# Mutating a nanobody against a histidine kinase

Target, a histidine kinase from Gammaproteobacteria: MKTLSLYTVDAADHLVHPRHFGHTHLHSPAMELVEDFSHSTPEVIDADTPAAHTQEIMLHEHSRFKLVVDNEGELVGLVEQKQLSGPAMLRRVANGDLRHEVTVSDLMRPREQLKALAYEQLQSCTIGDVITTLQHSGESYCLVVDRDHHQIRGVISARDLAERLHIDLDISKVPTFLNIFDSLSD

Starting nanobody, numbered sequentially along its chain: EVQLQASGGGLVQAGGSLRLSCAASGSISSIYRMAWYRQSPGKERELVAKSNRFSTSYADSVKGRFTISNDAAKNTVDLQMNSLKPEDTAVYYCNALIPLSPNNWDDTEDVWGQGTQVTVSS

Predicted complex (target, then binder):
Amino acid sequence: MKTLSLYTVDAADHLVHPRHFGHTHLHSPAMELVEDFSHSTPEVIDADTPAAHTQEIMLHEHSRFKLVVDNEGELVGLVEQKQLSGPAMLRRVANGDLRHEVTVSDLMRPREQLKALAYEQLQSCTIGDVITTLQHSGESYCLVVDRDHHQIRGVISARDLAERLHIDLDISKVPTFLNIFDSLSD
Amino acid sequence: EVQLQASGGGLVQAGGSLRLSCAASGSISSIYRMAWYRQSPGKERELVAKSNRFSTSYADSVKGRFTISNDAAKNTVDLQMNSLKPEDTAVYYCNALIPLSPNNWDDTEDVWGQGTQVTVSS
């Protein structure tokens, strides 16, 4: 064992994040877009969690989405912050639900409506191919599935994609894959 | 398109039982959740019971007395109502949540069946 040196953080030291290390462009490998669950724990929430409590959790964690899971940890849907406080919640209450009893599963986009790209296809294509494939998508997230092993392996985020490509989008709105395609086609 | 048909209402004495049934037809594979609501005259509609593929839940006023169940083979959701009280008198509505169109990420819409009257006499 050896002792390492400790240093005071210098005034010239800058905080960096992943995009500072990559030169991402349309010909870059598509796998760079994937938040791969072999390397990072997916952000999950139980389907029966109250929606209001989930909103608090996501604000505290600064998370923008959660994968919704059942009691056995299997995916049943996906929820974003906007769904927890937007028109969908208002419709639940207007229809007769008590606000504090509305659960994530009442507001989520169900698993059956989620789209996915194949992990094996992404290993041999570019970011440009992904943008072209998702050009009509009004969604902000796309799952990545390893079809050979039946594994939900990752997720691609439209916001992360926009940041990597240095695309200026309206920061007051959650970007969609269509928004990214439109920005690049003009 | 999803259509719902509710049946099984009627008149019953307090302490008795009724079974409501709601049959779904059309694009039934798109249904995320089935539920029963009720509305008494002069009151707001209230959720009674809900069921999806993961769990069921009930309003506090009916827990232990009502049971919601699905029959996937017949695409029905039933509400077994036991130990009925005069306070349970209402029009009962079957409800389904289905996807809204693909370009509307608020994401679901409600489909409603015709109401069925349940009257519990003392």
């Amino acid at each position: 064992m050896k002792t390492l040196s400790l240093y005071t953080v210098d005034a010239a030291d800058h905080l960096v994040h992943p995009r500072h290390f990559g030169h991402t462009h349309l010909h870059s490998p598509a796998m760079e877009l994937v938040e791969d669950f072999s390397h990072s724990t997916p952000e999950v929430i139980d389907a029966d969690t109250p929606a209001a409590h989930t909103q608090e959790i996501m604000l505290h964690e600064h998370s923008r989405f959660k994968l919704v899971v059942d009691n056995e940890g299997e995916l049943v849907g996906l929820v974003e912050q906007k769904q927890l406080s937007g028109p969908a919640m208002l419709r639940r209450v207007a229809n007769g639900d008590l606000r504090h009893e509305v659960t994530v599963s009442d507001l989520m986009r169900p698993r059956e409506q989620l789209k996915a790209l194949a992990y094996e296809q992404l290993q041999s294509c570019t970011i440009g191919d992904v943008i072209t494939t998702l050009q009509h998508s009004g969604e902000s997230y796309c799952l990545v599935v390893d079809r050979d092993h039946h594994q939900i392996r990752g997720v691609i985020s439209a916001r992360d994609l926009a940041e990597r490509l240095h695309i200026d989008l309206d920061i007051s709105k959650v970007p969609t894959f269509l928004n990214i395609f439109d920005s690049l086609s003009d | 398109e999803v259509q719902l048909q509710a049946s099984g209402g009627g008149l019953v004495q307090a302490g008795g039982s009724l079974r409501l049934s709601c049959a779904a037809s059309g694009s039934i594979s798109s249904i995320y959740r089935m539920a029963w609501y009720r509305q008494s005259p002069g009151k707001e509609r209230e959720l009674v019971a809900k069921s999806n593929r993961f769990s069921t839940s009930y309003a506090d006023s009916v827990k232990g007395r009502f049971t919601i169940s699905n029959d996937a083979a017949k695409n029905t959701v039933d509400l077994q109502m036991n130990s009925l009280k005069p306070e349970d008198t209402a029009v009962y509505y079957c409800n389904a949540l289905i996807p809204l169109s693909p370009n509307n990420w608020d994401d679901t819409e409600d489909v409603w069946g015709q109401g069925t009257q349940v009257t519990v006499s003392s």

All structures and binding effects described here are predicted by computation rather than measured in a laboratory.

## N52S

Problem: Binder N52, in CDR2, only grazes target S105. What does a shorter serine do here?

Solution: The mutation is predicted to diminish binding and is dropped. S52 holds no steady contact, and binder S55 loses its hydrogen bond to target D48. Serine may be too short to reach the target.

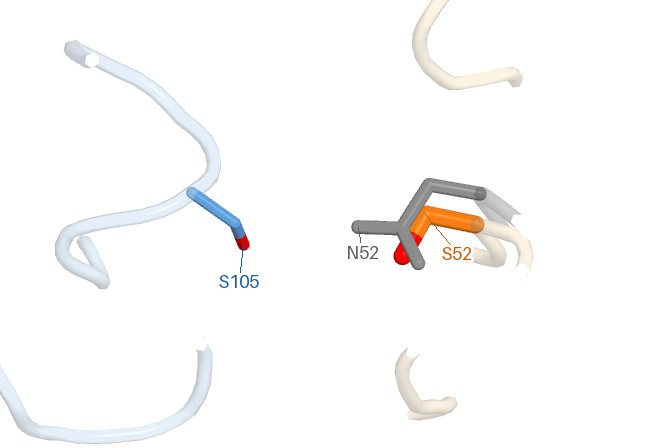
N52S beside target S105, with the old side chain gray, the new one orange and target residues blue. Here and below, any dashes link polar atoms that lie close in one sampled model; a bond that most other predictions lack is treated as absent in the text.

## N52Y+D107E

Problem: Binder N52 brushes target S105, and D107 in CDR3 brushes target R91. What if both grow larger?

Solution: The pair is predicted to be tolerated, and the parent stays. Y52 rests against target S105 and hydrogen-bonds to target D106, while E107 finds no lasting partner. Lost hydrogen bonds to target D48 and R91 may offset the new contacts.

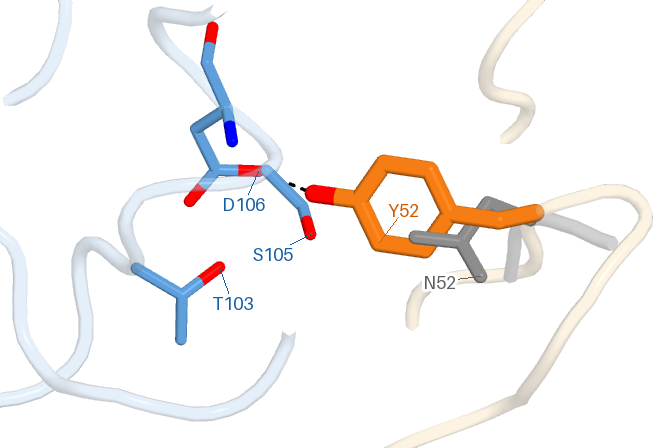
N52Y with target T103, S105 and D106.

## F54L+P99I

Problem: Binder F54, in CDR2, lies against target A47, V76, S105 and M108, while P99 in CDR3 skims target Q113. How do leucine and isoleucine compare?

Solution: Together they are computed to be neutral and are not kept. L54 retains only target V76, but I99 meets target P110 and Q113. Packing gained in one loop may balance packing lost in the other.

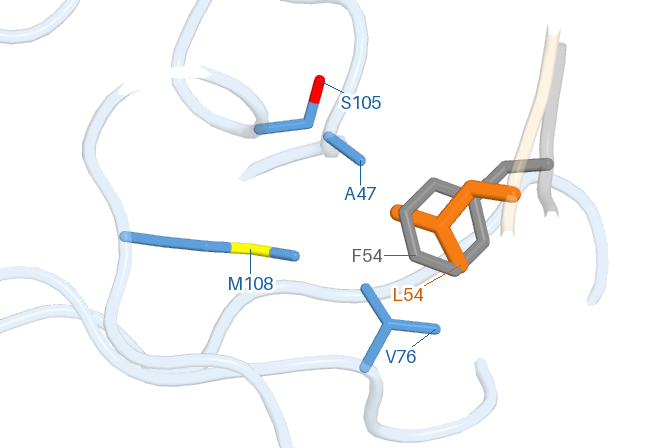
F54L with target A47, V76, S105 and M108.

## R33I+P102G

Problem: Binder R33, in CDR1, forms salt bridges with target D97 and D106 and sits near the like charge of target R92. P102 in CDR3 has no steady contact. What follows from replacing both?

Solution: This candidate is predicted to boost binding and becomes the parent. The pose shifts, and I33 packs against target R92 and D106. Binder K50 takes over the bridge to target D97, though it also nears target R92, and binder L47 reaches target E101. Removing a positive charge beside the target arginine plausibly helps, but neither mutation is tested alone.

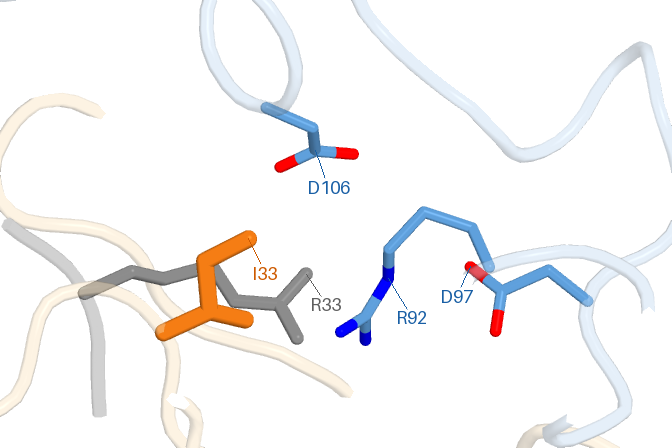
R33I with target R92, D97 and D106.

## I33S+L97I

Problem: Binder I33 leans on target R92 and D106, and L97 in CDR3 grazes target R91 and R92. How does the parent respond to changing both?

Solution: The pair is predicted to be harmless, though it is not adopted. S33 hardly reaches target R92, but I97 now packs against that arginine, perhaps compensating.

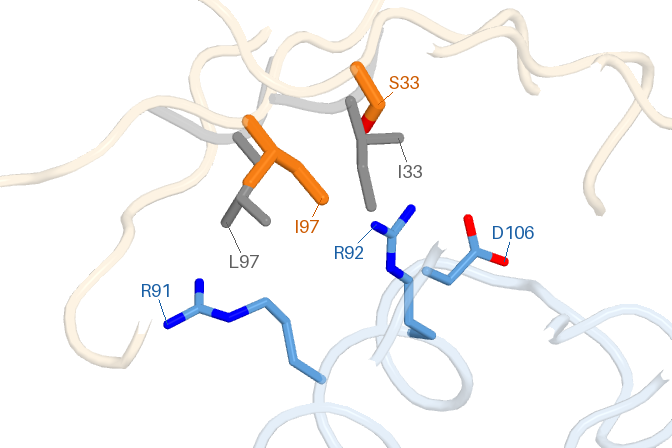
I33S+L97I with target R91, R92 and D106.

## W105P

Problem: Binder W105, in CDR3, covers target L107, M108, P110 and Q113 and hydrogen-bonds to the target M108 backbone. What happens with proline?

Solution: Predicted binding is about unchanged, and the parent stands. P105 contacts target R109, while binder Y32 gains a hydrogen bond to target Q113 and binder F54 meets target S105. These contacts may make up for the missing ring.

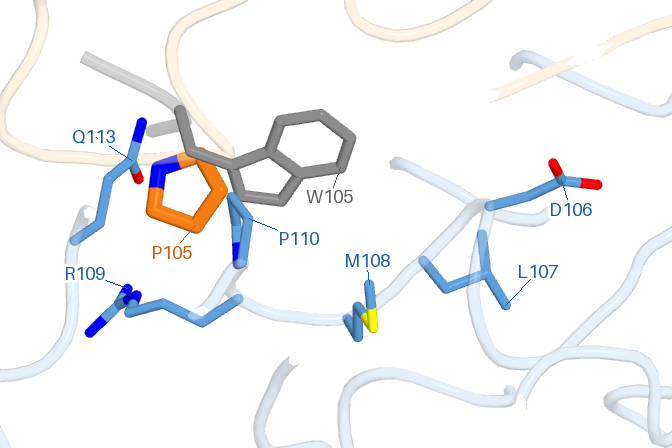
W105P with target D106, L107, M108, R109, P110 and Q113.

## I33D+T108D

Problem: Binder I33 rests on target R92 and D106, and T108 in CDR3 hydrogen-bonds to target R91. What do two aspartates bring?

Solution: They bring a predicted loss and are discarded. D33 forms a salt bridge with target R92, and the D108 backbone bonds to target R91. However, binder L47 leaves target E101, which binder D60 now approaches. Added negative charge may sit poorly near the target's own acids, though the two effects cannot be separated.

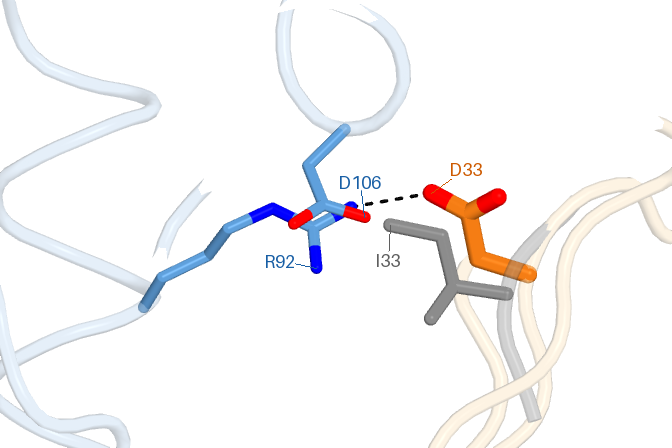
I33D with target R92 and D106.

## F54L+N95A

Problem: Binder F54 now lies against target V76 and M108. Binder N95, at the base of CDR3, lightly touches target R92 and N95. What if both side chains shrink?

Solution: The pair is predicted to be severely damaging and is rejected. No reliable pose emerges, so contacts cannot explain the result. F54L is tolerated alongside P99I in the earlier parent, which casts suspicion on N95A or the combination without proving either.

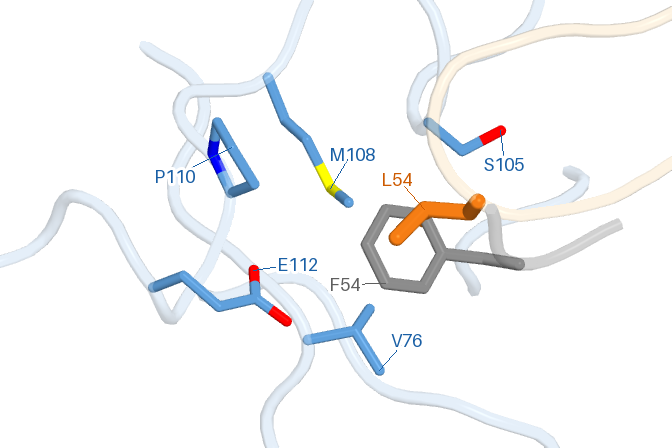
F54L with target V76, S105, M108, P110 and E112.

## N52R

Problem: In this parent, binder N52 hydrogen-bonds to target S105 and D106. How does arginine fare?

Solution: There is no clear predicted gain or loss, so N52 stays. R52 keeps a bond to target S105 and forms a salt bridge with target D106. The pose shifts and binder I33 loses its packing, which may cancel the benefit of pairing the charges.

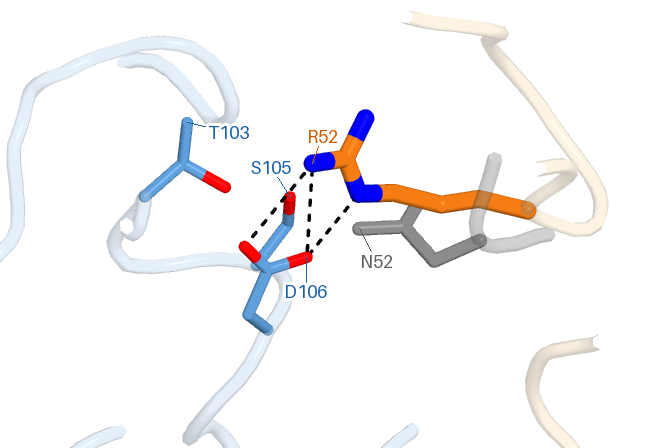
N52R with target T103, S105 and D106.

## Y32G

Problem: Binder Y32, in CDR1, just reaches target Q113. What does removing its side chain do?

Solution: Glycine is predicted to be tolerated but is not carried forward. G32 has no stable contact, and binder W105 stops packing against target M108. The tyrosine apparently contributes little in this parent.

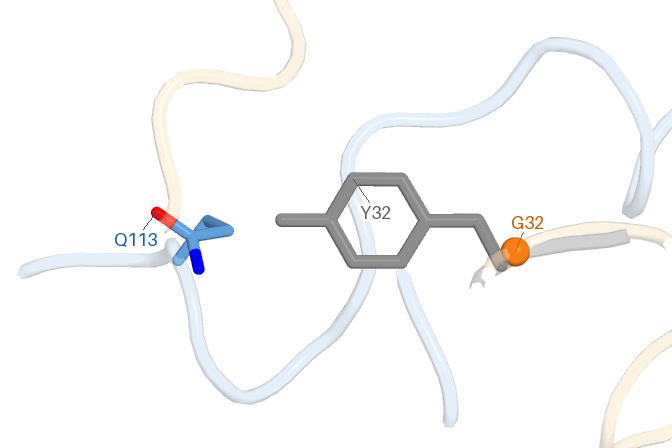
Y32G with target Q113.

## A35Q

Problem: Binder A35, in CDR1, makes only glancing contact with target R92. What comes of a longer, polar side chain?

Solution: Glutamine is computed to be unfavorable, and alanine remains. Q35 hydrogen-bonds to target R92, but that arginine loses its packing with binder I33 and its bond to binder Y37. Binder L47 also parts from target E101. The extra bulk probably disturbs the surrounding fit.

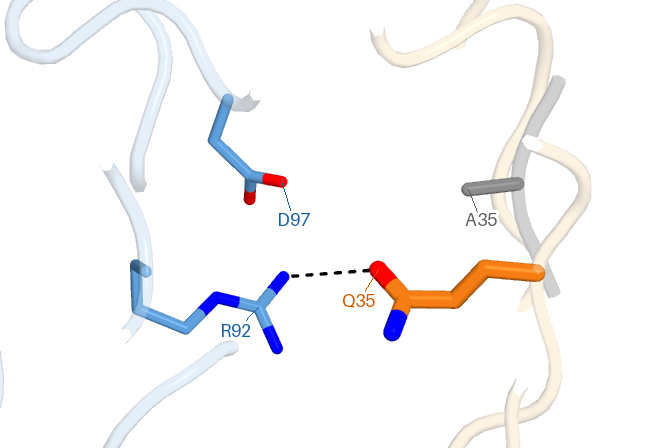
A35Q with target R92 and D97.

## I33Y

Problem: Binder I33 sits against target R92 and D106. How does an aromatic ring compare?

Solution: Tyrosine is predicted to be harmful and is set aside. Y33 touches both residues and adds a hydrogen bond to target R92. Yet the pose shifts, costing binder K50 its bridge to target D97 and binder L47 its contact with target E101. The ring may be too large for this site.

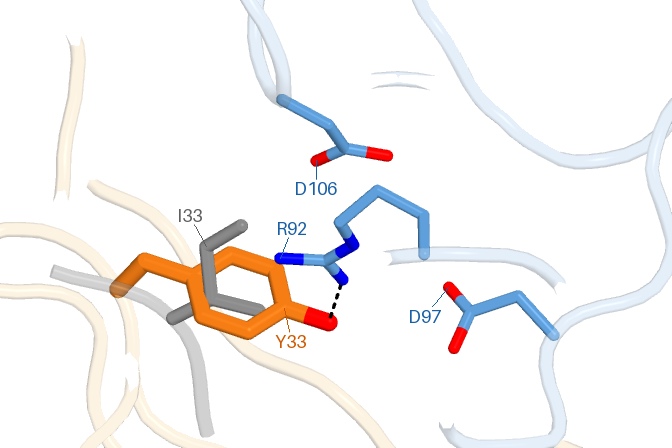
I33Y with target R92, D97 and D106.

## N103T

Problem: Binder N103, in CDR3, hydrogen-bonds through its backbone to target Q113. What changes with threonine?

Solution: The mutation is predicted to be harmless, and the parent is retained. T103 makes no persistent contact, and the salt bridge from binder D106 to target R109 disappears. Both interactions seem dispensable.

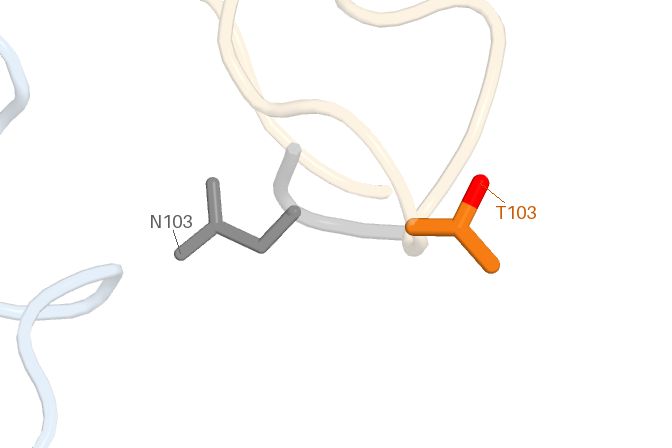
N103T, with the old binder laid onto the new pose and no target residue close enough to draw.

## N95M

Problem: Binder N95 skims target R92 and N95. What is the effect of a longer, nonpolar methionine?

Solution: The result is a predicted loss, so asparagine stays. M95 only brushes target R92. As with A35Q, binder I33 and Y37 lose interactions with that arginine, and binder L47 leaves target E101. The asparagine may support the local fit despite its sparse contacts.

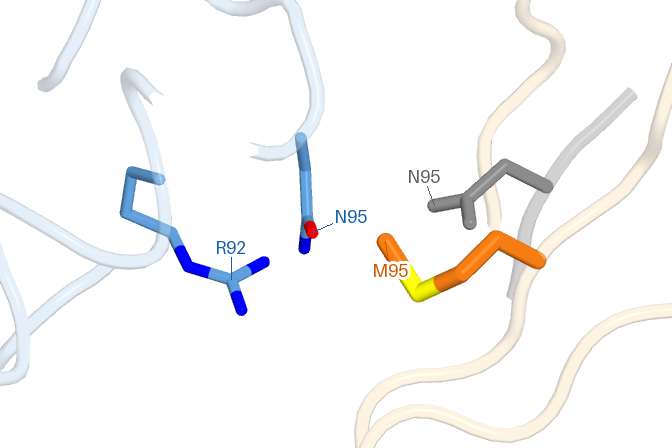
Binder mutation N95M with target R92 and N95.

## I33V+F54L

Problem: Binder I33 contacts target R92 and D106, and binder F54 contacts target V76 and M108. How do smaller hydrophobic residues perform?

Solution: This candidate is predicted to diminish binding and is dropped. L54 keeps both partners, but V33 scarcely reaches its own, and binder L47 loses target E101. Looser packing is a possible cause, with no L97I to compensate as it may for I33S, but neither mutation is isolated.

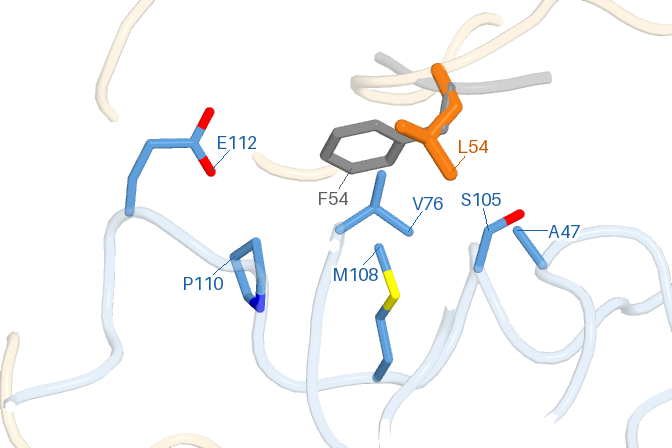
F54L with target A47, V76, S105, M108, P110 and E112.

## P99F

Problem: Binder P99, in CDR3, has no steady target contact in this parent. What does phenylalanine do there?

Solution: P99F is predicted to be advantageous and gives the new parent. F99 itself only grazes target P110. Binder Y32 now packs against target P110 and bonds to the backbone of target S105, a residue that binder F54 also meets. Salt bridges to target R92 and R109 are lost, as is binder W105's packing with target Q113. The benefit may be indirect, through repositioned loops, although the contacts do not settle this.

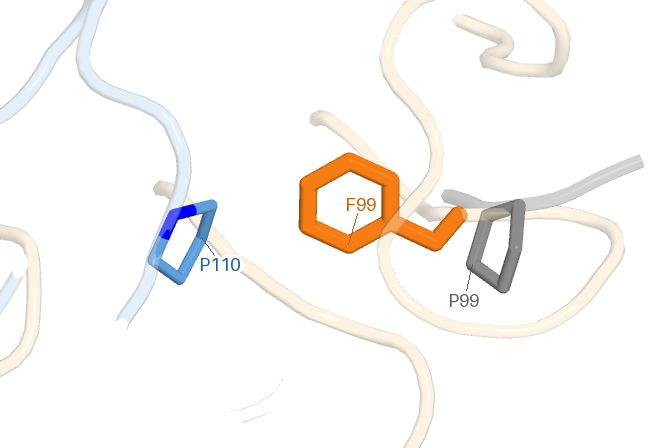
P99F with target P110.

## Y32N+F54Y

Problem: Binder Y32 engages target S105 and P110, while binder F54 covers target V76, S105 and M108. What if the first loses its ring and the second gains a hydroxyl?

Solution: The combination is computed to be unfavorable and is not kept. N32 only brushes target D106, M108 and P110. Y54 lies against target A47, D70, V76 and S105, leaving M108, and binder L47 loses target E101. Weaker packing at position 32 or the displaced ring at 54 could be responsible.

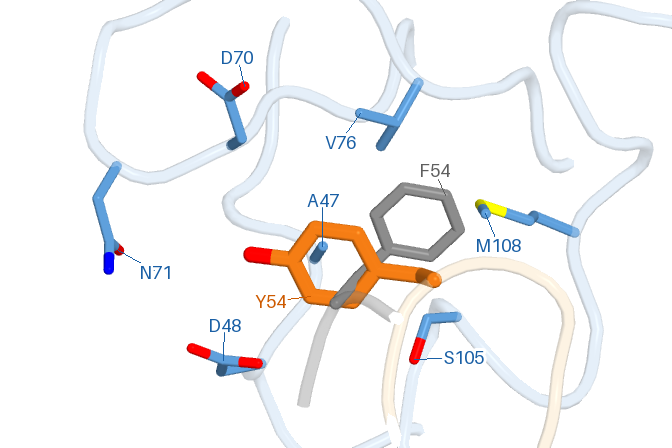
F54Y with target residues including A47, D70, V76, S105 and M108.

## S57T

Problem: Binder S57, in CDR2, hydrogen-bonds to the backbone of target E101. What does an added methyl group change?

Solution: Threonine is predicted to be tolerated, leaving the parent in place. T57 packs against target E101 instead of bonding to it, apparently an even trade.

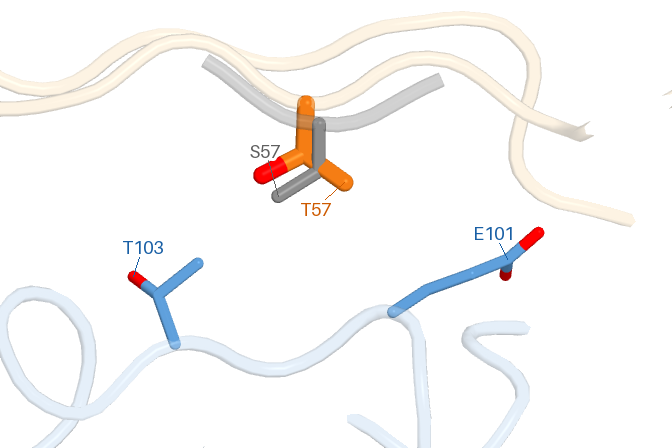
S57T with target E101 and T103.

## R33I+P99F+P102G: what the target wants

The best design overall carries these three mutations and is predicted to bind better than the starting nanobody.

Final sequence: EVQLQASGGGLVQAGGSLRLSCAASGSISSIYIMAWYRQSPGKERELVAKSNRFSTSYADSVKGRFTISNDAAKNTVDLQMNSLKPEDTAVYYCNALIFLSGNNWDDTEDVWGQGTQVTVSS

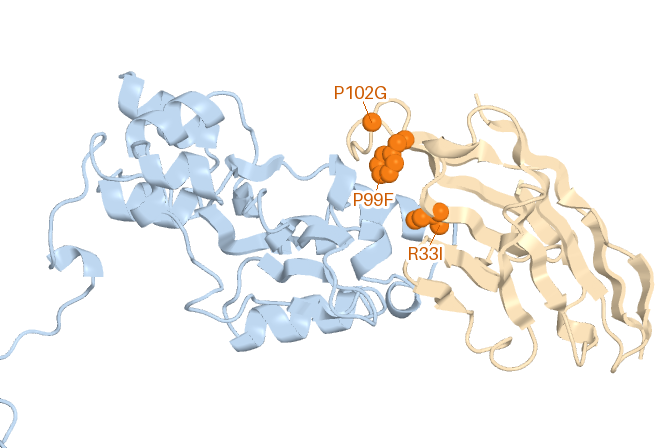
The whole final complex, with the target pale blue, the binder pale orange and the side chains that differ from the start as orange spheres.

The modelled interface centres on the mixed charges of target R92, D97 and D106. Here the predictions favor an uncharged, medium-sized isoleucine at binder position 33, with binder K50 supplying salt bridges and binder Y37 and N52 supplying hydrogen bonds. Position 52 also accepts arginine, or tyrosine alongside D107E, but disfavors serine.

Binder framework residues R45, L47 and W112 hold the stretch from target N95 to D97. The nonpolar contact between binder L47 and target E101 looks worth preserving, since its disappearance repeatedly accompanies predicted losses. Polar binder T108 and acidic D110 engage target R91.

Elsewhere, the predictions favor phenylalanine at binder position 99 and support keeping binder F54 against target V76 and M108. Binder positions 57, 103 and 105 are more forgiving.

They argue against tyrosine at binder position 33, glutamine at 35 and methionine at 95, and against the pairs I33D+T108D, I33V+F54L, Y32N+F54Y and especially F54L+N95A. Around target R92, they favor preserving the existing fit over adding a hydrogen bond or salt bridge that disturbs it.